# Antibody Fv design against acyl-coenzyme A thioesterase 13

Target, acyl-coenzyme A thioesterase 13 from Carex littledalei: MREELNREQSLSEWAKEGRRWLEASSALGSKIATGGEEVLRALWKGEGGMFNALGLPDLLVSLVENGCARCTLRIPLHLTDENGNWHTGSIAAAIDDVCAAAIVSADGILKISVDFNLSYFSHAKFNEVVEMESRVVEKKGMLTAVVAEVRRKSTGELVAIGRQWMSASKGKKVANSRL

Starting Fv, numbered sequentially along each chain: VH: EVQLVESGGGLIQPGGSLRLSCVVSGFDINTFYMSWIRQAPGKGLEWVSVIRSISPNSYADSVKGRFTISRDSSQNTLYLQMNSLRAEDTAVYYCARGGGAFSAWGQGTLVTVSS VL: DIQMTQSPSPLSASVGDRVTITCQASQDIDDDLNWYQQKPGKAPKLLIHDADKLEAGVPSRFSGSGSGTDFTFTISSLQPEDIATYYCQQHDGDTRTFGGGTKVEIK

Backbone model:
């Protein structure tokens, strides 16, 4: 009985940690969007390099719990290519972020990708709003499978699908993994 | 070329169950969100439910726990299972493409709940 | 739930008049606001999505504007075929809410 209550409290804390993780990633993206070249240069000089510059500004998180995450993104100009299409590398980074939130909400720890598969179906443009959803779908030993879909928020039209197998890294909590 | 055709409406007593179907052509229902919207006779529009692919479906509070949205991808068909029907569920039920903006609609099927 | 308040309801106007319908949300919904036309006995038709984006095939006399909590739908020159009930609808968050509707009639 005490142990069941402690498990419920842990699941609640993991959901909060997953939400905080997405919100921290969004805060970094907002700094990049408003600080422009200067912020990008500072991030680029760090060991994280260009990947950190792909942070997702202004995420609105609607769900992070029980191995599931859902959020929306208005596509910012700096994440688009020369045709105004949301860059495929940025889409991949977005899927990875949302999958990480789903995993943290289920397991309380961040895991690393050991297999990452993506399919792209349509373009999303600067200033369009997309909805991103992810869910833990299977666990086998140390491996966890997560699926994600990116869709236009209004119609649900499919933009991209991602799937990852992820493995535990040694015993670390999620805190400060992206900041 | 996009068509949505609802069926399964009719007269039912309070507490009864009914399953609505919406057969879709001109697109694959898995590539869009799909929704049900209803309209009581002489009244305004009320959203009922949206089906999503991997996160939980959403329901209006008035139907939560009683109605279930689902689909059959092989038949390109959307369903609404309605249980514990009440008089206030009397409405024309529309199938629509979309989850936020409803870009295509069927012609609706009438559900009447009365004793 | 986000409440949507439409005004006026009803509305009478003459052919050629500029018709304005407003919709107010109970909280900030950004630009997540759509407009529909419904003629008697017919399914609704989406005219404008996300505040100001006109659907394909919709006449240019229809327009929308606004963001946040206050939205406006305009018919620049009312035509006889525009007699219908018009609804706004929000799609911020997890649920969807329609306004009460505005019936537009010819004087």
């Amino acid at each position: 009985m005490r142990e069941e209550l402690n498990r419920e409290q842990s699941l609640s804390e993991w959901a909060k940690e997953g939400r905080r993780w997405l919100e921290a990633s969004s805060a970094l993206g907002s700094k990049i969007a408003t600080g422009g070249e200067e912020v990008l240069r500072a991030l680029w000089k760090g060991e994280g390099g260009m990947f950190n510059a792909l942070g997702l500004p202004d995420l609105l998180v609607s769900l992070v719990e029980n191995g599931c995450a859902r959020c929306t993104l208005r596509i910012p100009l700096h994440l688009t290519d020369e045709n105004g299409n949301w860059h495929t590398g940025s889409i991949a980074a977005a899927i990875d972020d949302v999958c990480a939130a789903a995993i943290v909400s289920a397991d309380g720890i961040l895991k690393i990708s050991v297999d990452f598969n993506l399919s792209y179906f349509s373009h999303a443009k600067f200033n369009e709003v997309v909805e991103m959803e992810s869910r833990v779908v299977e666990k086998k030993g140390m491996l966890t499978a997560v699926v994600a879909e990116v869709r236009r928020k209004s119609t649900g039209e499919l933009v991209a699908i991602g799937r990852q197998w992820m493995s535990a890294s040694k015993g670390k909590k999620v805190a400060n993994s992206r900041l | 070329e996009v068509q949505l055709v609802e069926s399964g409406g009719g007269l039912i007593q309070p507490g009864g169950s009914l399953r609505l179907s919406c057969v879709v052509s001109g697109f694959d229902i898995n590539t869009f969100y799909m929704s049900w919207i209803r309209q009581a006779p002489g009244k305004g529009l009320e959203w009922v439910s949206v089906i999503r692919s991997i996160s939980p479906n959403s329901y209006a509070d008035s139907v939560k726990g009683r109605f279930t949205i689902s689909r059959d991808s092989s038949q390109n068909t959307l369903y609404l299972q309605m249980n514990s029907l009440r008089a206030e569920d009397t409405a024309v039920y529309y199938c629509a493409r979309g989850g936020g903006a409803f870009s295509a609609w069927g012609q609706g099927t009438l559900v009447t709940v009365s004793s | 739930d986000i409440q949507m308040t439409q005004s006026p309801s009803p509305l009478s106007a003459s052919v050629g008049d500029r018709v304005t319908i407003t919709c107010q949300a109970s909280q900030d919904i950004d630009d997540d606001l759509n407009w529909y036309q419904q003629k008697p006995g017919k399914a609704p038709k989406l005219l404008i999505h996300d505040a100001d984006k006109l659907e394909a095939g919709v006449p240019s006399r229809f327009s929308g504007s606004g963001s946040g909590t206050d939205f406006t739908f305009t018919i620049s020159s009312l035509q006889p075929e525009d007699i219908a009930t018009y609804y706004c609808q929000q799609h911020d968050g997890d649920t969807r809410t329609f306004g009460g509707g505005t019936k537009v009639e010819i004087k």

Nothing was tested at the bench; all structures and effects on binding are model predictions.

## 1. Heavy Arg52→Tyr

Heavy Arg52, in CDR-H2, formed salt bridges with target Glu131 and Glu133 but lay near the like-charged Arg70. Against the starting design, the Tyr variant's predicted binding was judged about equivalent, and it was set aside. Tyr rested against Arg70 and Glu133, so relief from repulsion may have offset the lost bridges.

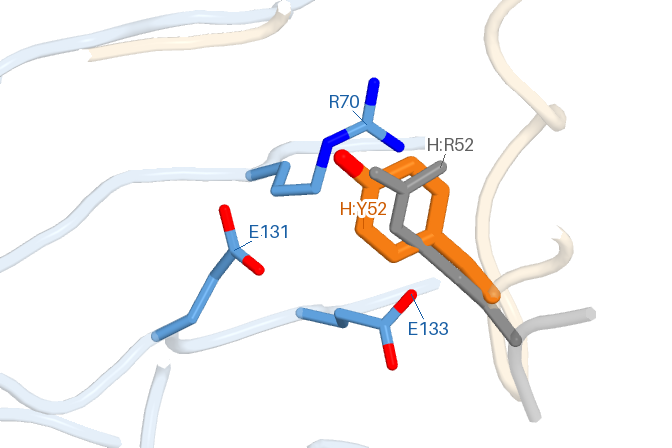
Heavy Arg52→Tyr, with the old side chain gray, the new one orange, and target Arg70, Glu131 and Glu133 blue. Throughout, dashed lines are the polar contacts of just the one model drawn; some don't hold up in repeat predictions, and the text doesn't count them.

## 2. Light Asp32→Glu

Light Asp32, in CDR-L1, paired with target Lys153. The Glu complex was predicted to bind about as tightly as the current lead, which stayed. The longer acid kept the salt bridge, probably explaining the similarity, although light His91 lost a hydrogen bond to Lys153.

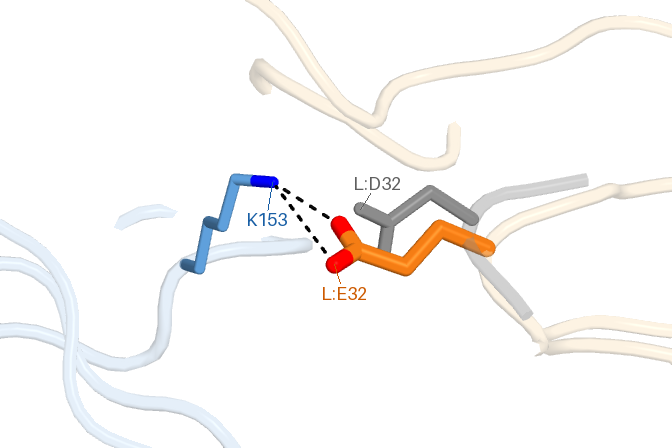
Light Asp32→Glu beside target Lys153.

## 3. Heavy Ile54→Leu

Heavy Ile54 lay against target Glu133, Ser134, Val147, Ala148 and Glu149, with a backbone hydrogen bond to Arg135. With Leu introduced, the modelled complex was tighter, and this candidate became the current lead. Leu kept those contacts, while heavy Ser55 gained a backbone bond to Glu133. Moving the branch point away from the backbone may have let the loop settle against the target's strands.

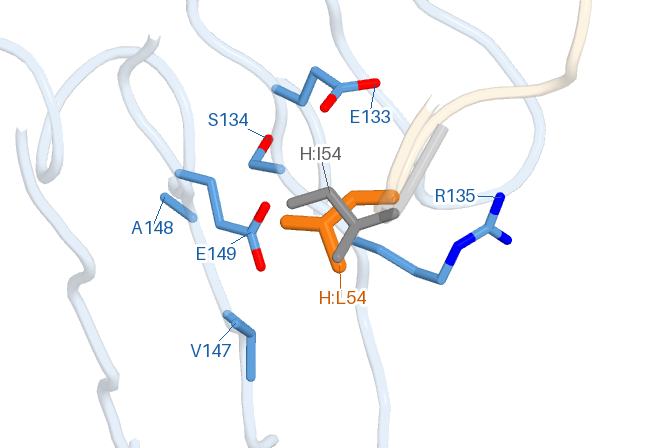
Heavy Ile54→Leu with target Glu133, Arg135, Val147 and Glu149.

## 4. Heavy Ser55→Pro

Heavy Ser55 hydrogen-bonded to target Arg70 and Glu133, also engaging the latter through its backbone. The sequence containing Pro was predicted to bind far more loosely and was dropped. It could not be placed reliably on the target. Proline lacks both a hydroxyl and a backbone NH, so it probably could not sustain those bonds.

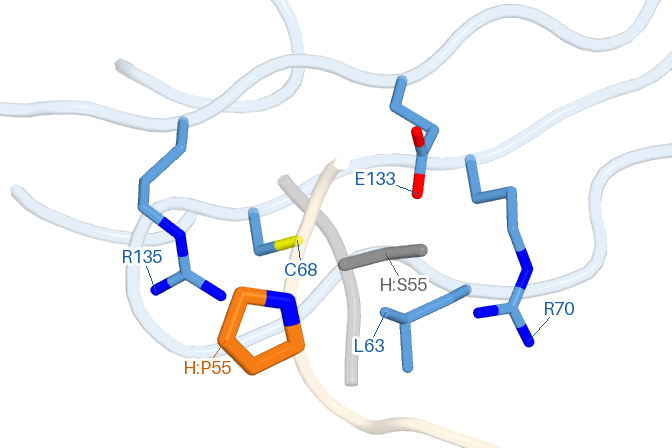
Heavy Ser55→Pro, laid onto the earlier design's pose, with target Arg70 and Glu133.

## 5. Heavy Ser53→Asp

Heavy Ser53 hydrogen-bonded to target Glu149. According to the prediction, Asp made the binder worse at holding the target, so the current lead stayed. The change set two carboxylates side by side, probably trading a hydrogen bond for repulsion. Heavy Tyr33 also lost its bond to Glu133.

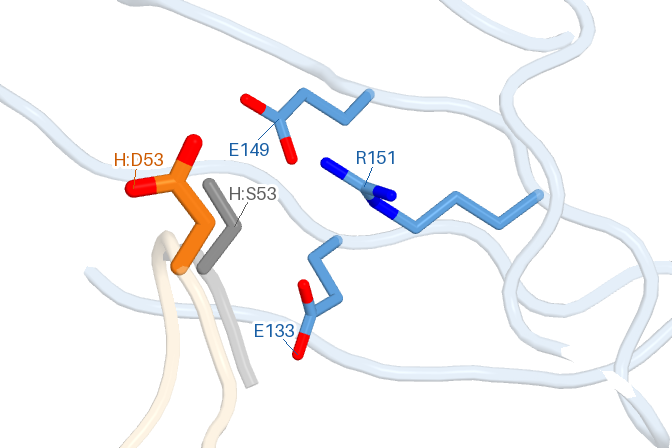
Heavy Ser53→Asp with target Glu133, Glu149 and Arg151.

## 6. Heavy Phe32→Asn and heavy Ser55→Ile

Heavy Phe32, in CDR-H1, leaned on target Thr155 and Glu157, while heavy Ser55 bonded to Arg70 and Glu133. Together, the changes left the predicted hold far looser, and neither was kept. Asn only grazed Arg151, and heavy residues 30, 31 and 33 lost backbone bonds. Ile touched Leu63, Arg70 and Glu133 without hydrogen bonding. Either change could have been responsible.

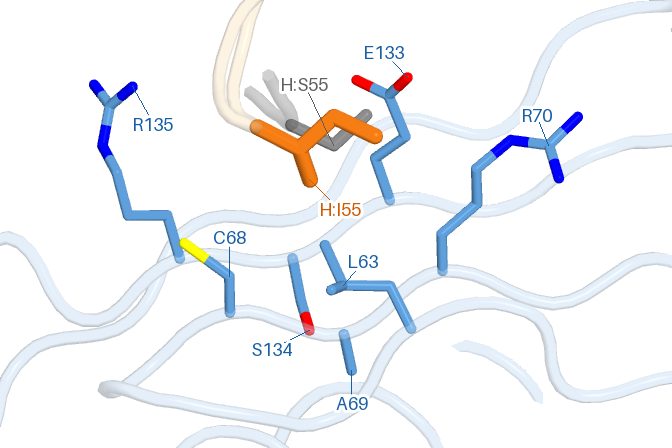
Heavy Ser55→Ile with target Leu63, Arg70 and Glu133.

## 7. Heavy Ser55→Glu

This candidate placed an acid where heavy Ser55 linked target Arg70 and Glu133. Its computed binding was judged far worse than the current lead's, and it was discarded. No dependable binding arrangement emerged. Although Glu might have paired with Arg70, it was probably too long and too close to the negative Glu133.

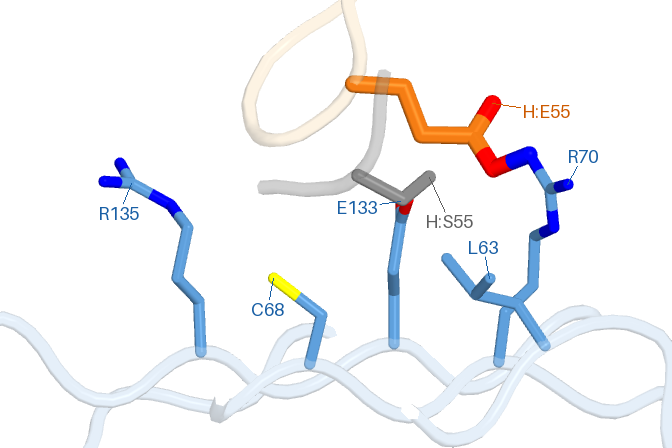
Heavy Ser55→Glu with target Arg70 and Glu133.

## 8. Heavy Ser55→Thr and light His91→Tyr

Heavy Ser55 bonded to target Arg70 and Glu133; light His91, in CDR-L3, contacted Lys153 and Ser154. The doubly changed complex was predicted to bind more tightly and became the current lead. Thr preserved the hydrogen bonds and reached Leu63, while Tyr lay against Lys153 and Ser154. Heavy Ser53 and Pro56 gained backbone bonds to Glu133 and Arg70, respectively. Extra packing with the hydroxyl retained plausibly helped, but neither change was tested alone.

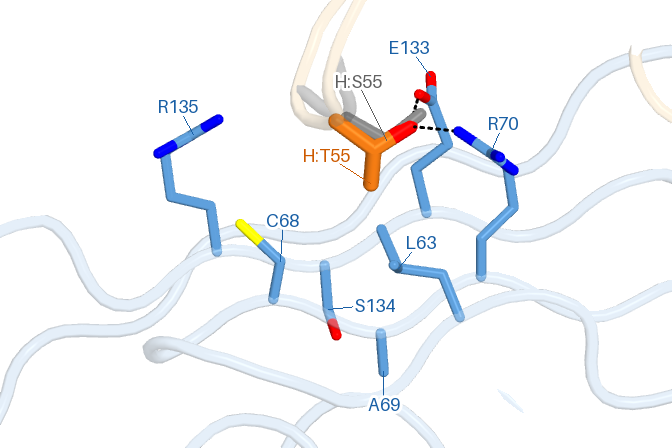
Heavy Ser55→Thr with target Leu63, Arg70 and Glu133.

## 9. Heavy Pro56→Asn

Heavy Pro56 touched target Leu63 and made a backbone bond to Arg70. With Asn introduced, the modelled complex was essentially no different in strength, and Pro stayed. Asn gave up Leu63 but hydrogen-bonded to Arg70, apparently an even exchange.

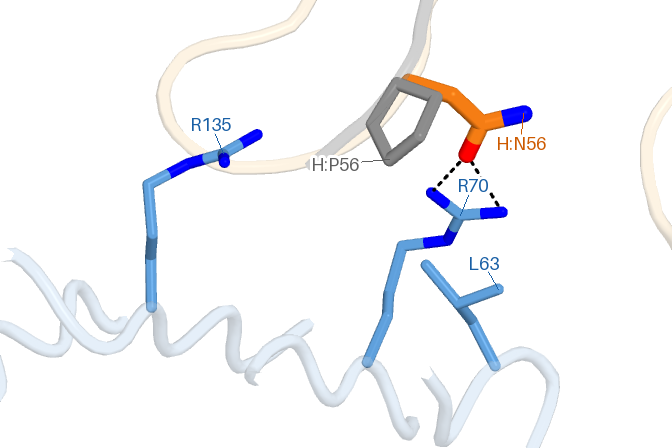
Heavy Pro56→Asn with target Leu63, Arg70 and Arg135.

## 10. Heavy Tyr33→Phe

Heavy Tyr33 hydrogen-bonded to target Glu131 and Glu133 and nestled against Arg151, Thr155 and Gly156. The Phe sequence was predicted to bind more loosely and was not adopted. The ring kept its packing and the backbone still bonded to Thr155, but both glutamate hydrogen bonds disappeared, implicating the missing hydroxyl.

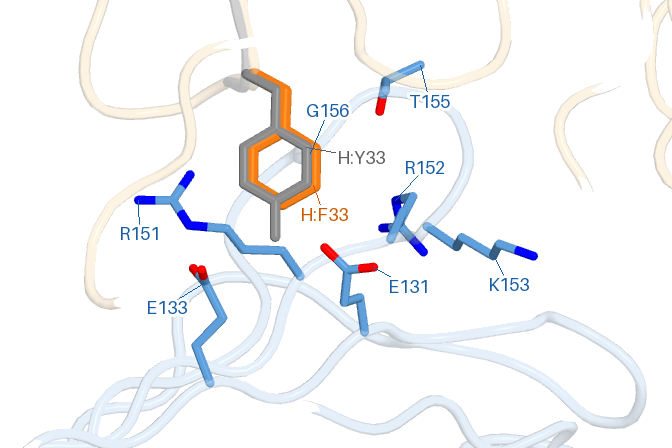
Heavy Tyr33→Phe with target Glu131, Glu133, Arg151 and Thr155.

## 11. Heavy Phe32→Gln and heavy Thr55→Tyr

Heavy Phe32 rested on target Thr155 and Glu157; heavy Thr55 bonded to Arg70 and Glu133 beside Leu63. According to the prediction, these changes made the binder far worse at holding the target, and both were dropped. The model found no trustworthy placement. Tyr may have been too bulky, and Gln may have sacrificed ring packing, but their effects could not be separated.

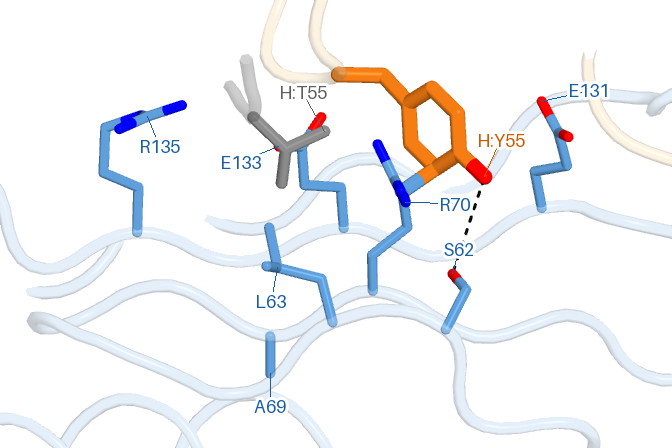
Heavy Thr55→Tyr with target Leu63, Arg70 and Glu133.

## 12. Heavy Arg52→Ile

In the current lead, heavy Arg52 paired with target Glu131 and lay against Arg70 and Glu133. Changing it to Ile loosened the predicted hold, so Arg stayed. Ile merely brushed Glu133, and heavy Tyr33 and Ser53 lost bonds to that residue. It was probably too short to replace the contacts it removed.

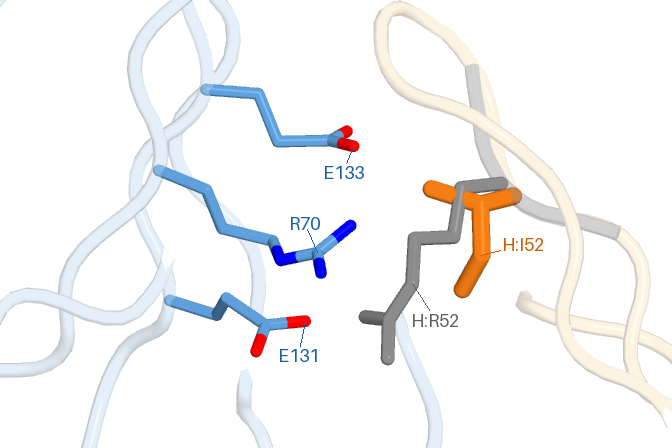
Heavy Arg52→Ile with target Arg70, Glu131 and Glu133.

## 13. Light Asp32→Tyr

This candidate put an aromatic ring where light Asp32 paired with target Lys153. Its predicted binding was judged about equivalent, leaving the current lead in place. Tyr lay against Val129 and Lys153, perhaps compensating for the salt bridge, while light Arg96 now sat near the like-charged Lys153.

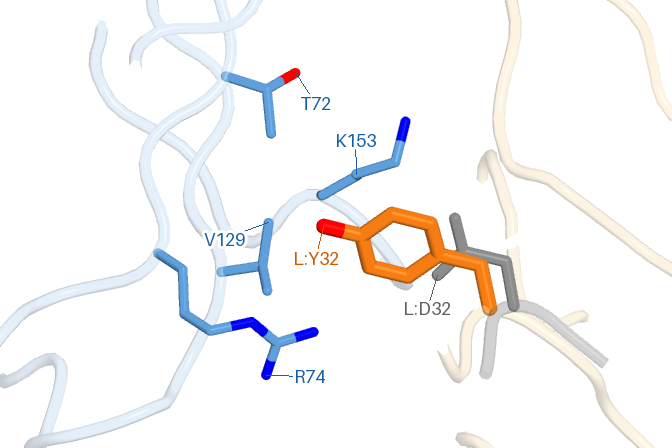
Light Asp32→Tyr with target Val129 and Lys153.

## 14. Heavy Arg52→Tyr

This change was retried with heavy Leu54, heavy Thr55 and light Tyr91 present. Heavy Arg52 still paired with target Glu131 beside Arg70. The Tyr complex was predicted to bind more tightly and became the current lead. The ring now covered Glu131 as well as Arg70 and Glu133, and heavy Thr55 and Pro56 reached Cys68, although heavy Tyr33 lost its Glu133 bond. The intervening changes may have positioned the ring better than in candidate 1.

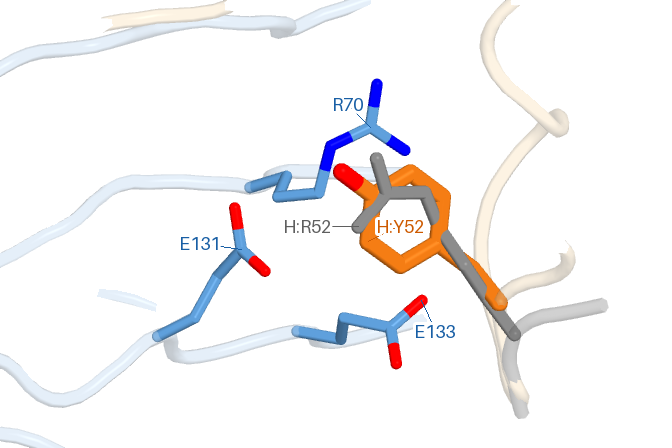
Heavy Arg52→Tyr with target Arg70, Glu131 and Glu133.

## 15. Heavy Pro56→Arg

Heavy Pro56 contacted target Leu63 and Cys68, with a backbone bond to Arg70. With Arg introduced, the modelled complex was far weaker, and Pro was retained. The new side chain paired with Glu133 but approached Arg70. The binder shifted, and heavy Tyr52 lost contact with Arg70 and Glu131. Bulk and charge repulsion probably outweighed the new bridge.

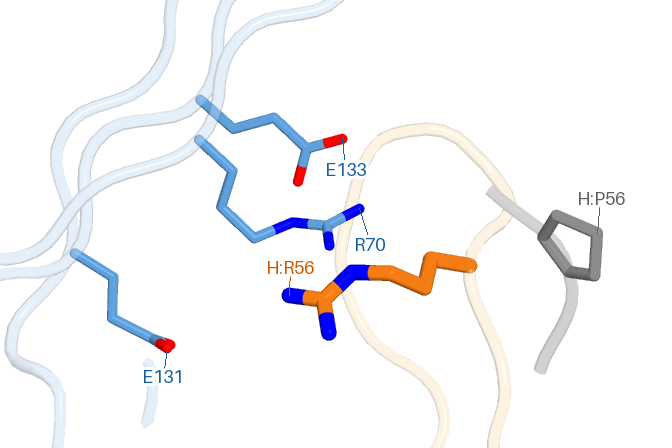
Heavy Pro56→Arg, with the old binder laid onto the new pose, near target Arg70, Glu131 and Glu133.

## 16. Heavy Gly99→Ala and light Asp32→Trp

Heavy Gly99, in CDR-H3, bonded backbone to backbone with target Ser154; light Asp32 now paired with Arg74. The sequence containing both changes was predicted to bind more loosely and was set aside. Ala kept the backbone bond. Trp exchanged the salt bridge for contacts with Leu60, Thr72, Val129 and Lys153, while heavy Tyr52 lost Glu131. Added bulk at either site may have disturbed the fit, but the contacts did not settle the cause.

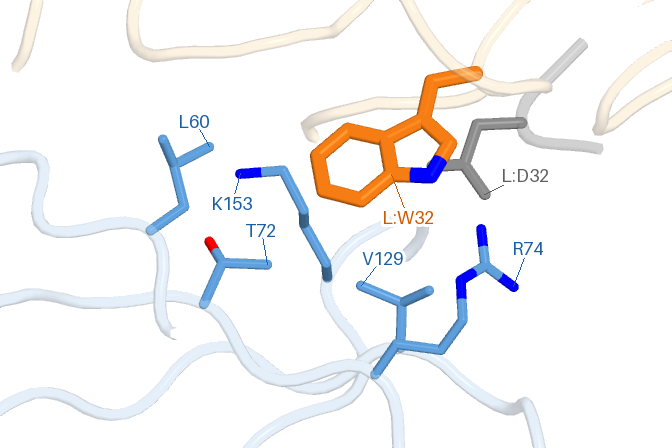
Light Asp32→Trp with target Leu60, Thr72, Arg74, Val129 and Lys153.

## What the predictions favored

Candidate 14 was best overall, carrying heavy Arg52→Tyr, Ile54→Leu and Ser55→Thr plus light His91→Tyr. Its predicted binding was far better than the start's, with a confidently modelled interface.

Final sequence: VH: EVQLVESGGGLIQPGGSLRLSCVVSGFDINTFYMSWIRQAPGKGLEWVSVIYSLTPNSYADSVKGRFTISRDSSQNTLYLQMNSLRAEDTAVYYCARGGGAFSAWGQGTLVTVSS VL: DIQMTQSPSPLSASVGDRVTITCQASQDIDDDLNWYQQKPGKAPKLLIHDADKLEAGVPSRFSGSGSGTDFTFTISSLQPEDIATYYCQQYDGDTRTFGGGTKVEIK

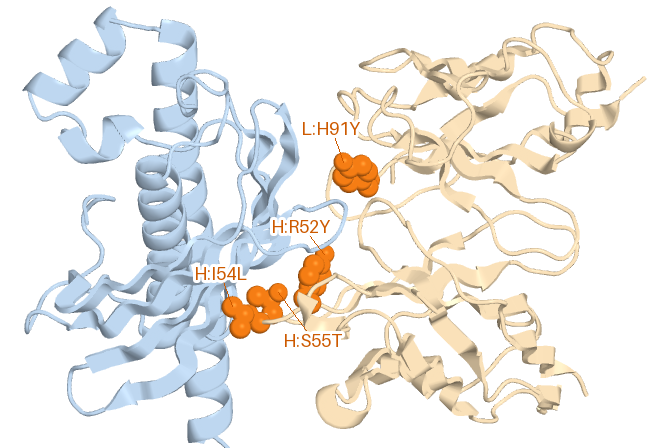
The final complex, with the target pale blue, the binder pale orange and side chains differing from the start as orange spheres.

The predictions favored a CDR-H2 fitted closely to the target's strands: an aromatic ring at heavy 52 over Arg70, Glu131 and Glu133, Ser at 53 facing Glu149, Leu at 54 against Val147, a small hydroxyl residue at 55 linking Arg70 and Glu133, and compact Pro or Asn at 56. Heavy 33 preferred Tyr, whose hydroxyl reached Glu131.

The target's 153–157 loop was held by heavy Phe32 and Tyr33, the backbone of heavy 99–101, and light Tyr91. Light Asp30 to Asp32 met target Arg74, although light 32 tolerated Glu or Tyr in earlier leads.

The predictions argued against acids at heavy 53 or 55, Pro at 55, Ile at 52, Phe at 33 and Arg at 56. Polar replacements for heavy Phe32, Ile or Tyr at heavy 55, heavy Ala99 and light Trp32 fared poorly only in pairs, so their individual costs remained uncertain.